Side-chain changes in a minibinder against a GNAT family acetyltransferase

The target, a GNAT family acetyltransferase from Nocardiopsaceae, has the sequence MGSSGAAKALSAVELVRLDGGGPGVRELREEVLRHRLGPGQSRFARPAAHTLPRADADPGRTPFAVVHEGRAVGFGILDRGGYLKEVADAPEESVLLRAFYIAPHWQGRGLGRAACAALPRLAGAVAPGATAVLLTVNRENHVARRAYLASGFADTGRVYSGGDAGPQDVLVRAVPDRRRARPGAEEGADRRGRVWSSGPPEAGAGTVPAGRGRTRSTEDEERSL

The starting design is a helical minibinder of 63 residues: MKKLIEKIGLNKKELEEIESMIKEGKDREGVFDKLMDIFFDKAEESGKFDKKKLKYLVKLFKQ

The predicted pose of the binder on its target:
């Protein structure tokens, strides 16, 4: 059954922008504002109640809900600014994923991996010309790091140390470059890493997905992919 | 950055944290992220959230 719970659920995630006035956006915003992250008091993860208002105040930040079966099961922010200059080879062609999490009740079901697979399309929509999505993850958070790598991110080899959360590995996921699909299709273009080909960048400061309010991405750690 | 620090109203401990980050050479974005953490922590403690002030602080930082 392609729509059996596990396999179909992995493919049935939408990323819905929360900065617009589309149908259901108000309800989704209310849902993410009610998210409660794990009870651990030393957690670095910050819920949408803290990060969504900051995104609302910053035109360079596009908040989104991870939607599964009509419900906001997660949240994240695509940042067109921030510390991209510190971690990206081409900051103007990159976006930074921040504040990303799957709410605890929904973890362990592949929804984080499905959300990561949907990121390139959202990145292209919020930042035309984007060829890469970047994030940072605390290098001691081996579980989250492995989960991002299993979800289509690659290790750039760069380390970001700009914030107060210690060193973080910079990971990248390619956004297919529609401009490179040339008319007449000379297929000589290198398909691997055409967006990301060299040079480790410096790690980004205080990245929310891994370095600050969300250093323990419970979606990836508890799922164990 | 100086105006941002003044507008947030840091106590002595918070100011020492920010000054320490600057002394360590943390980048401007990292310092601002910490300042925003403090801003939101204060809003949560007081039960009062000033959306207009937040927007002003973000604009001031991005100049």
């Amino acid at each position: 059954m392609g729509s059996s719970g596990a396999a179909k659920a992995l493919s049935a995630v939408e990323l819905v922008r929360l900065d617009g006035g589309g149908p259901g956006v108000r309800e989704l915003r209310e849902e993410v504002l009610r998210h409660r992250l794990g009870p651990g008091q030393s957690r670095f993860a910050r819920p949408a109640a803290h990060t969504l208002p900051r995104a609302d105040a910053d035109p360079g930040r596009t908040p989104f809900a991870v939607v599964h079966e009509g419900r906001a099961v997660g949240f994240g922010i695509l940042d067109r600014g921030g510390y991209l200059k510190e971690v990206a080879d081409a900051p103007e062609e990159s976006v930074l994923l921040r504040a990303f999490y799957i709410a605890p009740h929904w973890q362990g079901r592949g929804l984080g991996r499905a959300a990561c697979a949907a990121l390139p399309r959202l990145a292209g929509a919020v930042a035309p010309g984007a060829t890469a999505v970047l994030l940072t993850v605390n290098r001691e958070n081996h579980v989250a790091r492995r989960a991002y790598l299993a979800s289509g991110f690659a290790d750039t080899g760069r380390v970001y140390s700009g914030g107060d959360a210690g060193p973080q590995d910079v990971l990248v996921r390619a956004v297919p470059d529609r401009r490179r699909a040339r008319p007449g299709a000379e297929e000589g273009a290198d398909r691997r890493g055409r967006v990301w080909s060299s040079g480790p960048p410096e790690a980004g400061a205080g990245t929310v997905p891994a370095g600050r309010g969300r250093t323990r991405s419970t979606e990836d750690e508890e799922r164990s992919l | 950055m100086k105006k941002l620090i003044e507008k947030i109203g840091l106590n002595k401990k918070e100011l020492e944290e920010i000054e320490s980050m600057i002394k360590e050479g943390k980048d401007r974005e990292g310092v601002f992220d910490k300042l925003m953490d403090i801003f939101f922590d204060k809003a949560e403690e007081s039960g009062k959230f000033d959306k207009k002030k937040l927007k002003y602080l973000v604009k001031l930082f991005k100049q």

The site combines an arginine-rich patch of the target (R46, R54, R61 and R98), a helical surface bearing H50, P53, A57 and D58, and a glycine-rich loop from Y160 to D164, with Y83 and E86 nearby. The binder sets its third helix along the arginines, its fourth against the helical surface, and the loop holding its K26 and D27 against the target loop. All structures and binding effects described here are computed, and none is measured. Mutations always refer to the binder.

The first variant, D37Y/F40M, brings a large increase in predicted affinity. Both positions lie in the third helix. The tyrosine rests against target R46 but gives up the aspartate's salt bridges to R46 and R212, while the methionine keeps the phenylalanine's contact with target P53 and loses that with R54. Elsewhere, binder D33 gains a salt bridge to target R61, and binder K55 reaches target A57. A flexible methionine may let the helix settle more closely, although either mutation could be responsible. This becomes the best design so far.

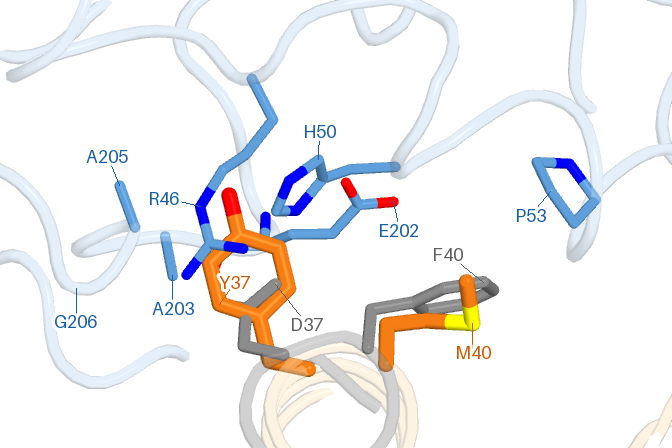
D37Y/F40M near target R46, H50 and P53, with old side chains in gray, new ones in orange and target residues in blue. In every panel, a dashed line is a polar contact in that particular model; a bond that most other predictions lack is treated as absent in the text.

With G30T/D41P/K62I, predicted affinity decreases sharply. The variant cannot be placed reliably on the target, so only the old contacts offer clues. Binder G30 grazes target Y160 and G162, while binder D41 and K62 form salt bridges to target R46 and D58. Both charges are removed, and proline, lacking an amide hydrogen, probably disturbs the third helix.

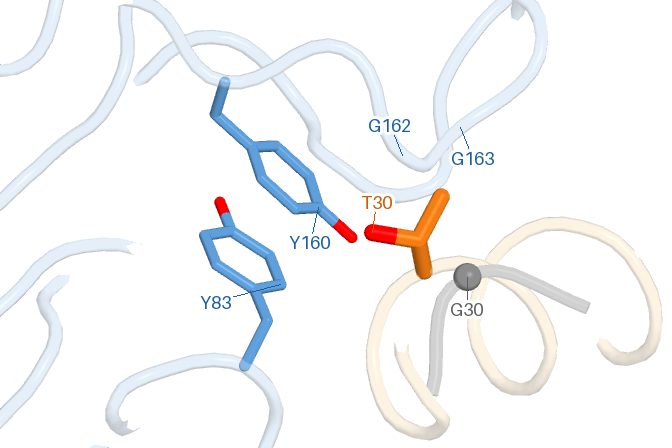
G30T, laid onto the earlier pose, with target Y83, Y160, G162 and G163.

G30L/D33N/F49L also causes a large decrease in predicted affinity, and its binding mode is uncertain. Binder D33 pairs with target R54, R61 and R98, whose charge a neutral asparagine cannot balance. Leucine adds bulk at position 30, beside the target loop, and at loop position 49 replaces a ring lying against target P53.

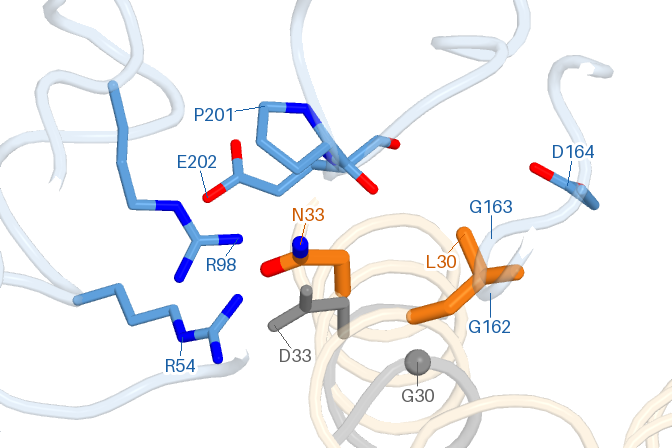
D33N and G30L on the earlier pose, near target R54, R98 and G162 to D164.

Predicted affinity decreases steeply for D27E/D33Y, with no dependable structure of the complex. Binder D27 hydrogen bonds to target Y160 but sits near the like charge of E86, a conflict that glutamate would retain. Tyrosine at 33 puts a large neutral ring where a small acid meets the target's arginines.

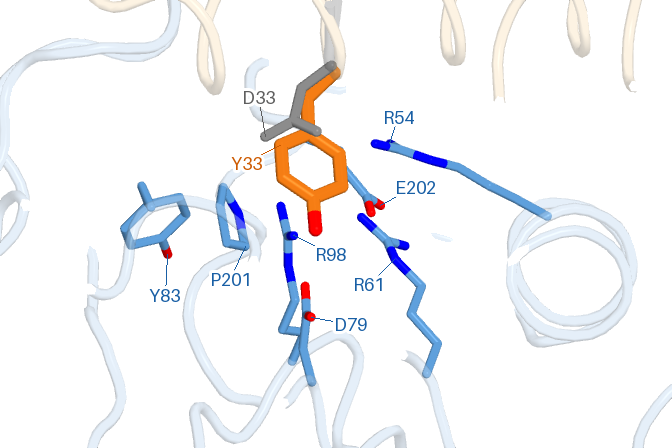
D33Y superimposed on the earlier pose, among target R54, R61, Y83 and R98.

For E29V/L54M, predicted affinity decreases greatly and the binder's position is unresolved. Binder E29, early in the third helix, lies against target G82 and Y83, and binder L54, in the fourth, covers target P53 and A57. Valine is shorter and less suited to helices, and methionine changes the shape of a nonpolar contact, but the old contacts do not readily explain so large an effect.

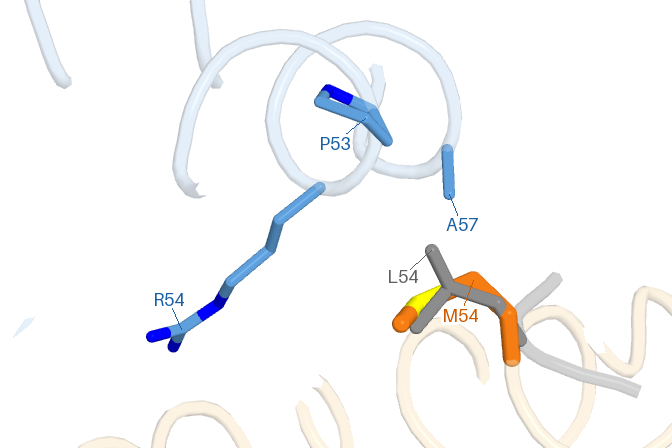
L54M placed on the earlier pose, beside target P53, R54 and A57.

The variant K26R/F32Q/E44K produces a large decrease in predicted affinity, again without a trustworthy pose. Binder K26 hydrogen bonds to the backbone of target S161 and G163, an arrangement that arginine's broader tip may not reproduce. In the third helix, F32Q removes a ring that contacts target R54, and E44K reverses the charge of a residue hydrogen bonded to target H50.

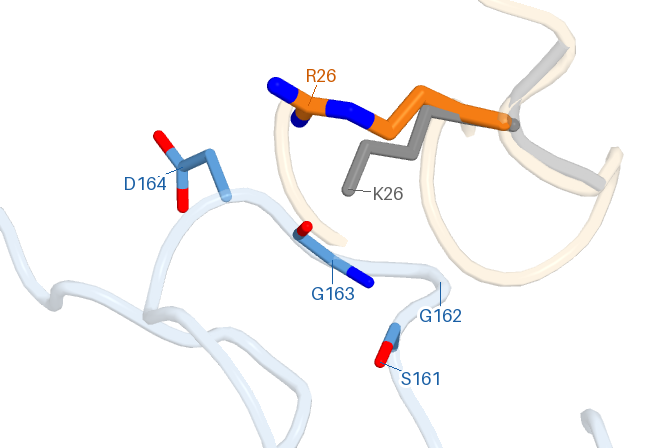
K26R, overlaid on the earlier pose, with target S161 to D164.

K34N/Y37R/V58N decreases predicted affinity by a wide margin and leaves the docking in doubt. Binder K34 loses the charge that pairs with target D164, and the arginine at 37 would face the like charge of target R46. In the fourth helix, polar asparagine replaces a valine resting on target A57 and D58. Any of these could contribute.

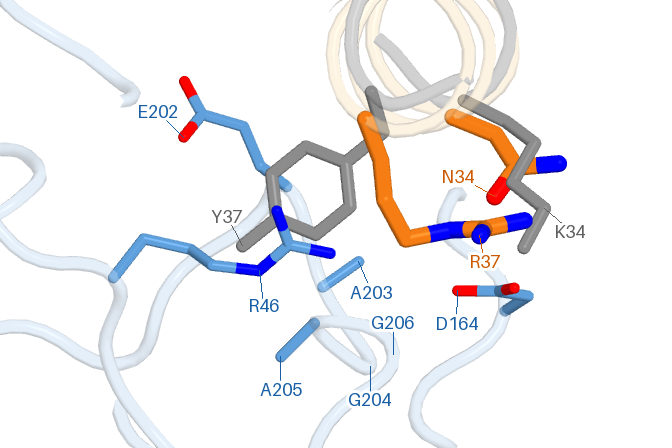
Y37R and K34N on the earlier pose, near target R46 and D164.

With D27L/K55V, predicted affinity again decreases heavily, and no clear binding mode emerges. Leucine removes the charge conflict with target E86, but cannot make the aspartate's hydrogen bond to Y160. Valine shortens the fourth-helix side chain that reaches target A57. Neutralizing position 27 is not sufficient in this combination.

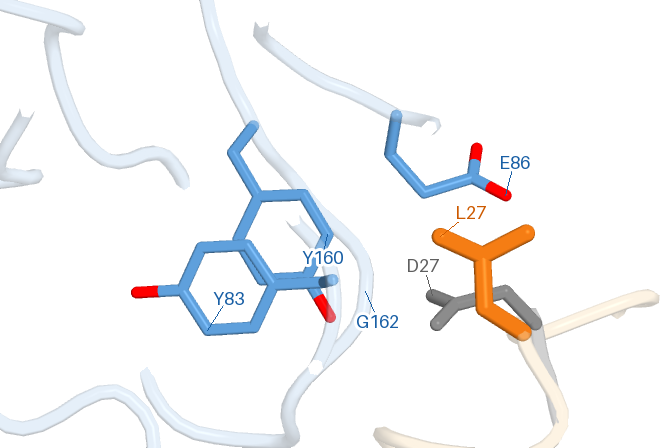
D27L laid onto the earlier pose, with target Y83, E86, Y160 and G162.

A large decrease in predicted affinity follows K26H/D33P, whose placement is likewise unreliable. Histidine may be too short to reach the target backbone as the lysine does. Proline removes the acid facing the target's arginine cluster and probably distorts the third helix too.

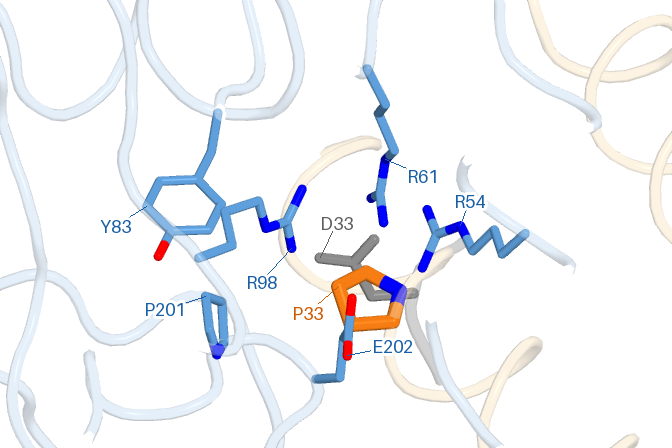
D33P set on the earlier pose, among target R54, R61, Y83 and R98.

M36E/Y37Q decreases predicted affinity, though less severely. The glutamate keeps the methionine's contact with target R54 and adds a salt bridge to it, while the glutamine still lies against target R46. Binder V58 also gains contact with R54, but binder F32 loses it, and binder D33 loses its salt bridge there. The new acid may simply compete with D33 for the same arginine, so an added ion pair need not be a net gain.

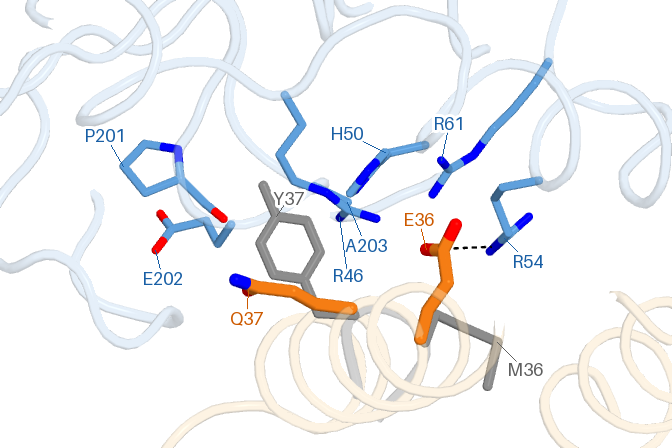
Y37Q and M36E with target R46, H50, R54 and R61.

For E29K/E44I, predicted affinity decreases strongly and the complex is poorly defined. The lysine reverses the charge beside target G82 and Y83, making the binder less acidic near a basic site. Isoleucine gives up the hydrogen bond to target H50 and introduces a β-branched side chain into the helix. Their effects cannot be separated.

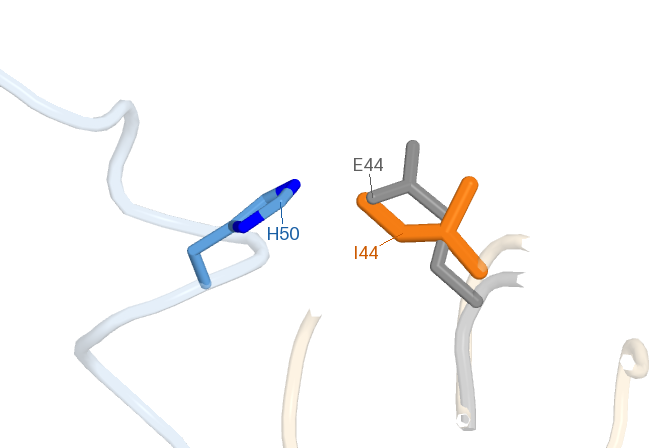
E44I superimposed on the earlier pose, beside target H50.

With Y37D/E44L, predicted affinity increases. The restored aspartate regains its salt bridge to target R46 and now contacts H50, with a hydrogen bond involving the backbone. Leucine replaces the glutamate's hydrogen bond to H50 with nonpolar contact, which suits the flat histidine ring. Binder D27 gains a main-chain hydrogen bond with target G162, while binder F32 leaves target R54. Evidently the tyrosine is not required for a favorable prediction, nor is a polar residue at 44. This variant, which retains M40, is now the best design so far.

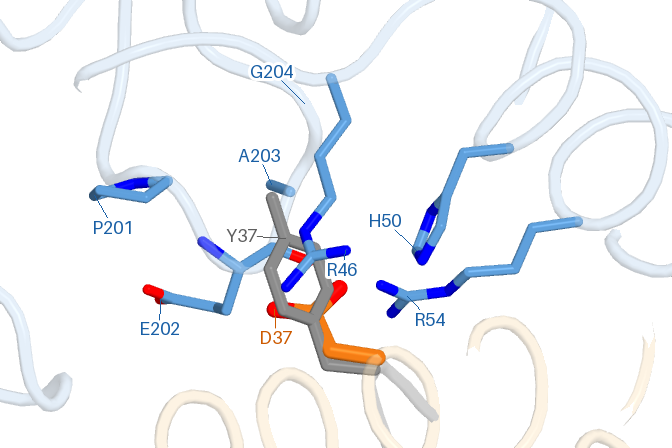
Y37D with target R46, H50 and R54.

D41P/K62Y decreases predicted affinity drastically, and the model cannot settle on a placement. Binder D41 now bonds to target H50 as well as R46, and binder K62 pairs with target D58. As before, proline enters the third helix just as the lysine is lost, so the cost of each remains unknown.

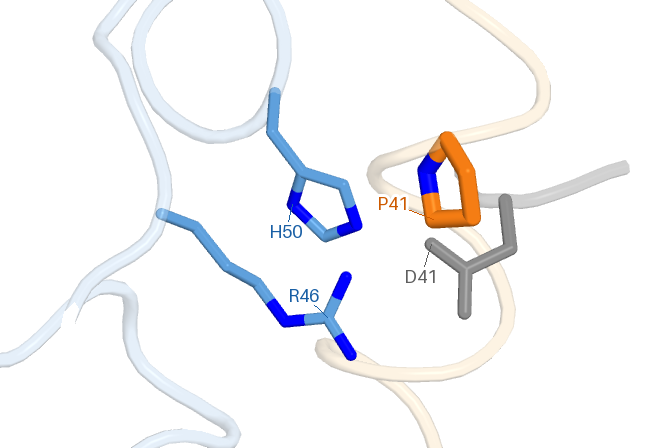
D41P on the earlier pose, beside target R46 and H50.

Predicted affinity decreases greatly with G30L/D33E. The leucine contacts target Y83, Y160 and G162, and the glutamate keeps the salt bridges to R54, R61 and R98, but comes near the like charge of target D79. Binder M21, in the second helix, loses contact with target G163 and D164, and binder K26 with G162. Plausibly the leucine wedges the target loop away, or the longer acid reaches too far.

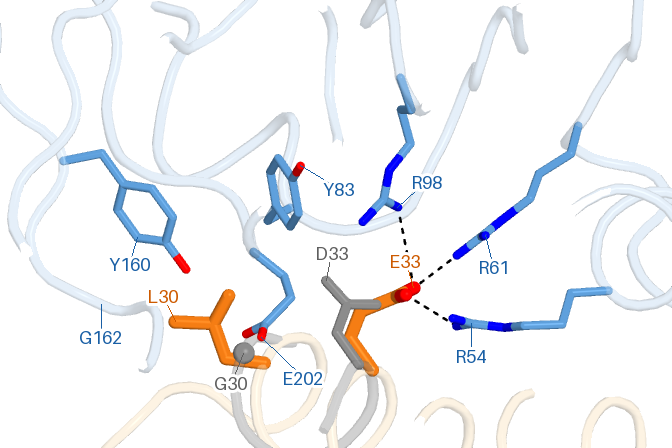
D33E and G30L with target R54, R61, Y83, R98, Y160 and G162.

The outcome for K26N/L54W is a large decrease in predicted affinity, with no credible docked structure. Asparagine is shorter than the lysine that bonds to the backbone of target S161 and G163, and is uncharged. Tryptophan may be too bulky for the place leucine occupies against target P53 and A57.

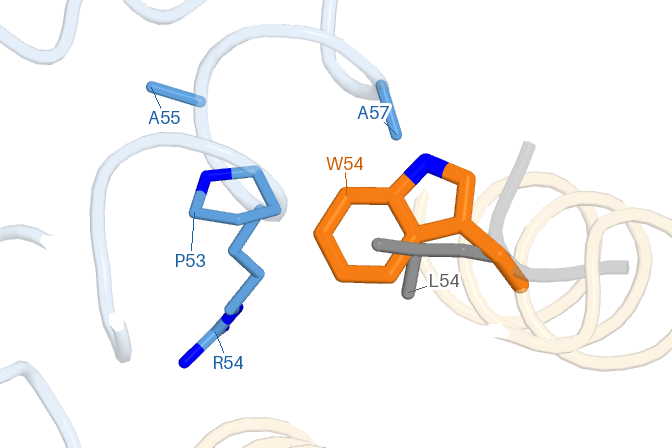
L54W overlaid on the earlier pose, with target P53, R54, A55 and A57.

D27K/G30S also decreases predicted affinity sharply. The lysine touches target E86 without forming a salt bridge, and the aspartate's hydrogen bonds to Y160 and G162 disappear. The serine bonds to target E86 and Y160 and touches G162, but binder M21 loses target D164 and binder E29 loses Y83. As with leucine, a side chain at 30 accompanies lost contacts nearby, suggesting that there is little room for one.

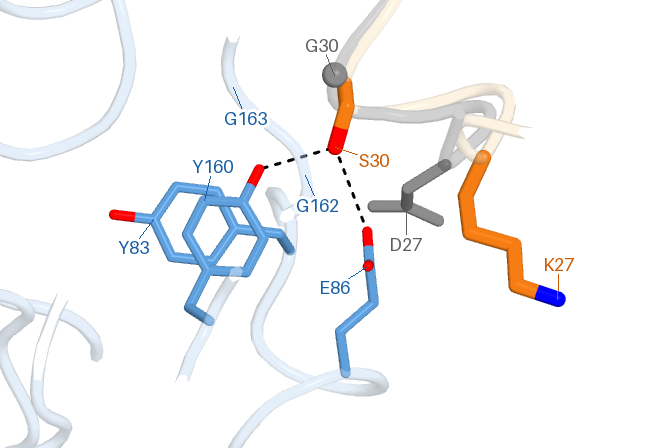
D27K and G30S with target Y83, E86, Y160, G162 and G163.

With D27S/K42N/F49L, predicted affinity increases. Serine turns the charge conflict with target E86 into a hydrogen bond and, although the contact with Y160 is lost, keeps the main-chain bond with G162 and adds another to that residue's backbone. Position 42 has no stable contact with the target before or after, and L49 rests on target P53 as the phenylalanine did. Serine offers the clearest explanation, but the pose shifts and no mutation is isolated. F49L is at least tolerated here, which points to its companions in the earlier G30L/D33N/F49L variant. All of these mutations are kept.

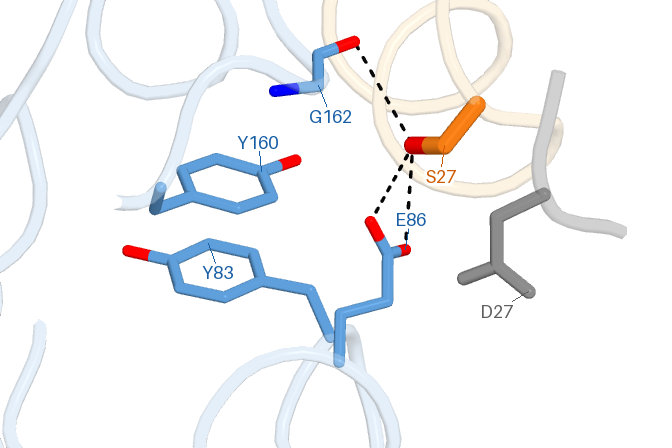
D27S with target Y83, E86, Y160 and G162.

This last variant is the best overall, with a confidently modelled interface and a predicted affinity far above that of the start. It carries D27S/F40M/K42N/E44L/F49L, with position 37 back at aspartate, and has the sequence MKKLIEKIGLNKKELEEIESMIKEGKSREGVFDKLMDIFMDNALESGKLDKKKLKYLVKLFKQ

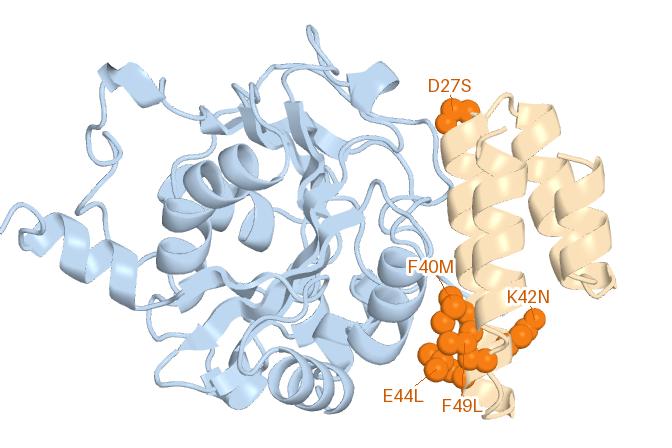
The final complex, with the target in pale blue, the binder in pale orange and side chains that differ from the start as orange spheres.

Since every variant combines mutations, the preferences of single positions are inferences. The predictions favor an acidic face on the binder's third helix, with D33 meeting target R54, R61 and R98, and D37 and D41 meeting R46 and H50. Beside it they favor medium-sized nonpolar residues: M36 against target R54, and M40, L44, L49, L54 and V58 along H50, P53 and A57. At the target's glycine-rich loop, they favor binder K26 for backbone hydrogen bonds, a small neutral hydrogen-bonding residue at 27 opposite target E86, and glycine at 30. Binder K34 and K62 complement target D164 and D58 at the edges.

The predictions disfavor variants that put proline in the third helix, add a side chain at 30, replace binder K26, E29 or L54, or alter D33, even to glutamate. A positive charge facing target R46 and a competing acid at 36 also appear best avoided.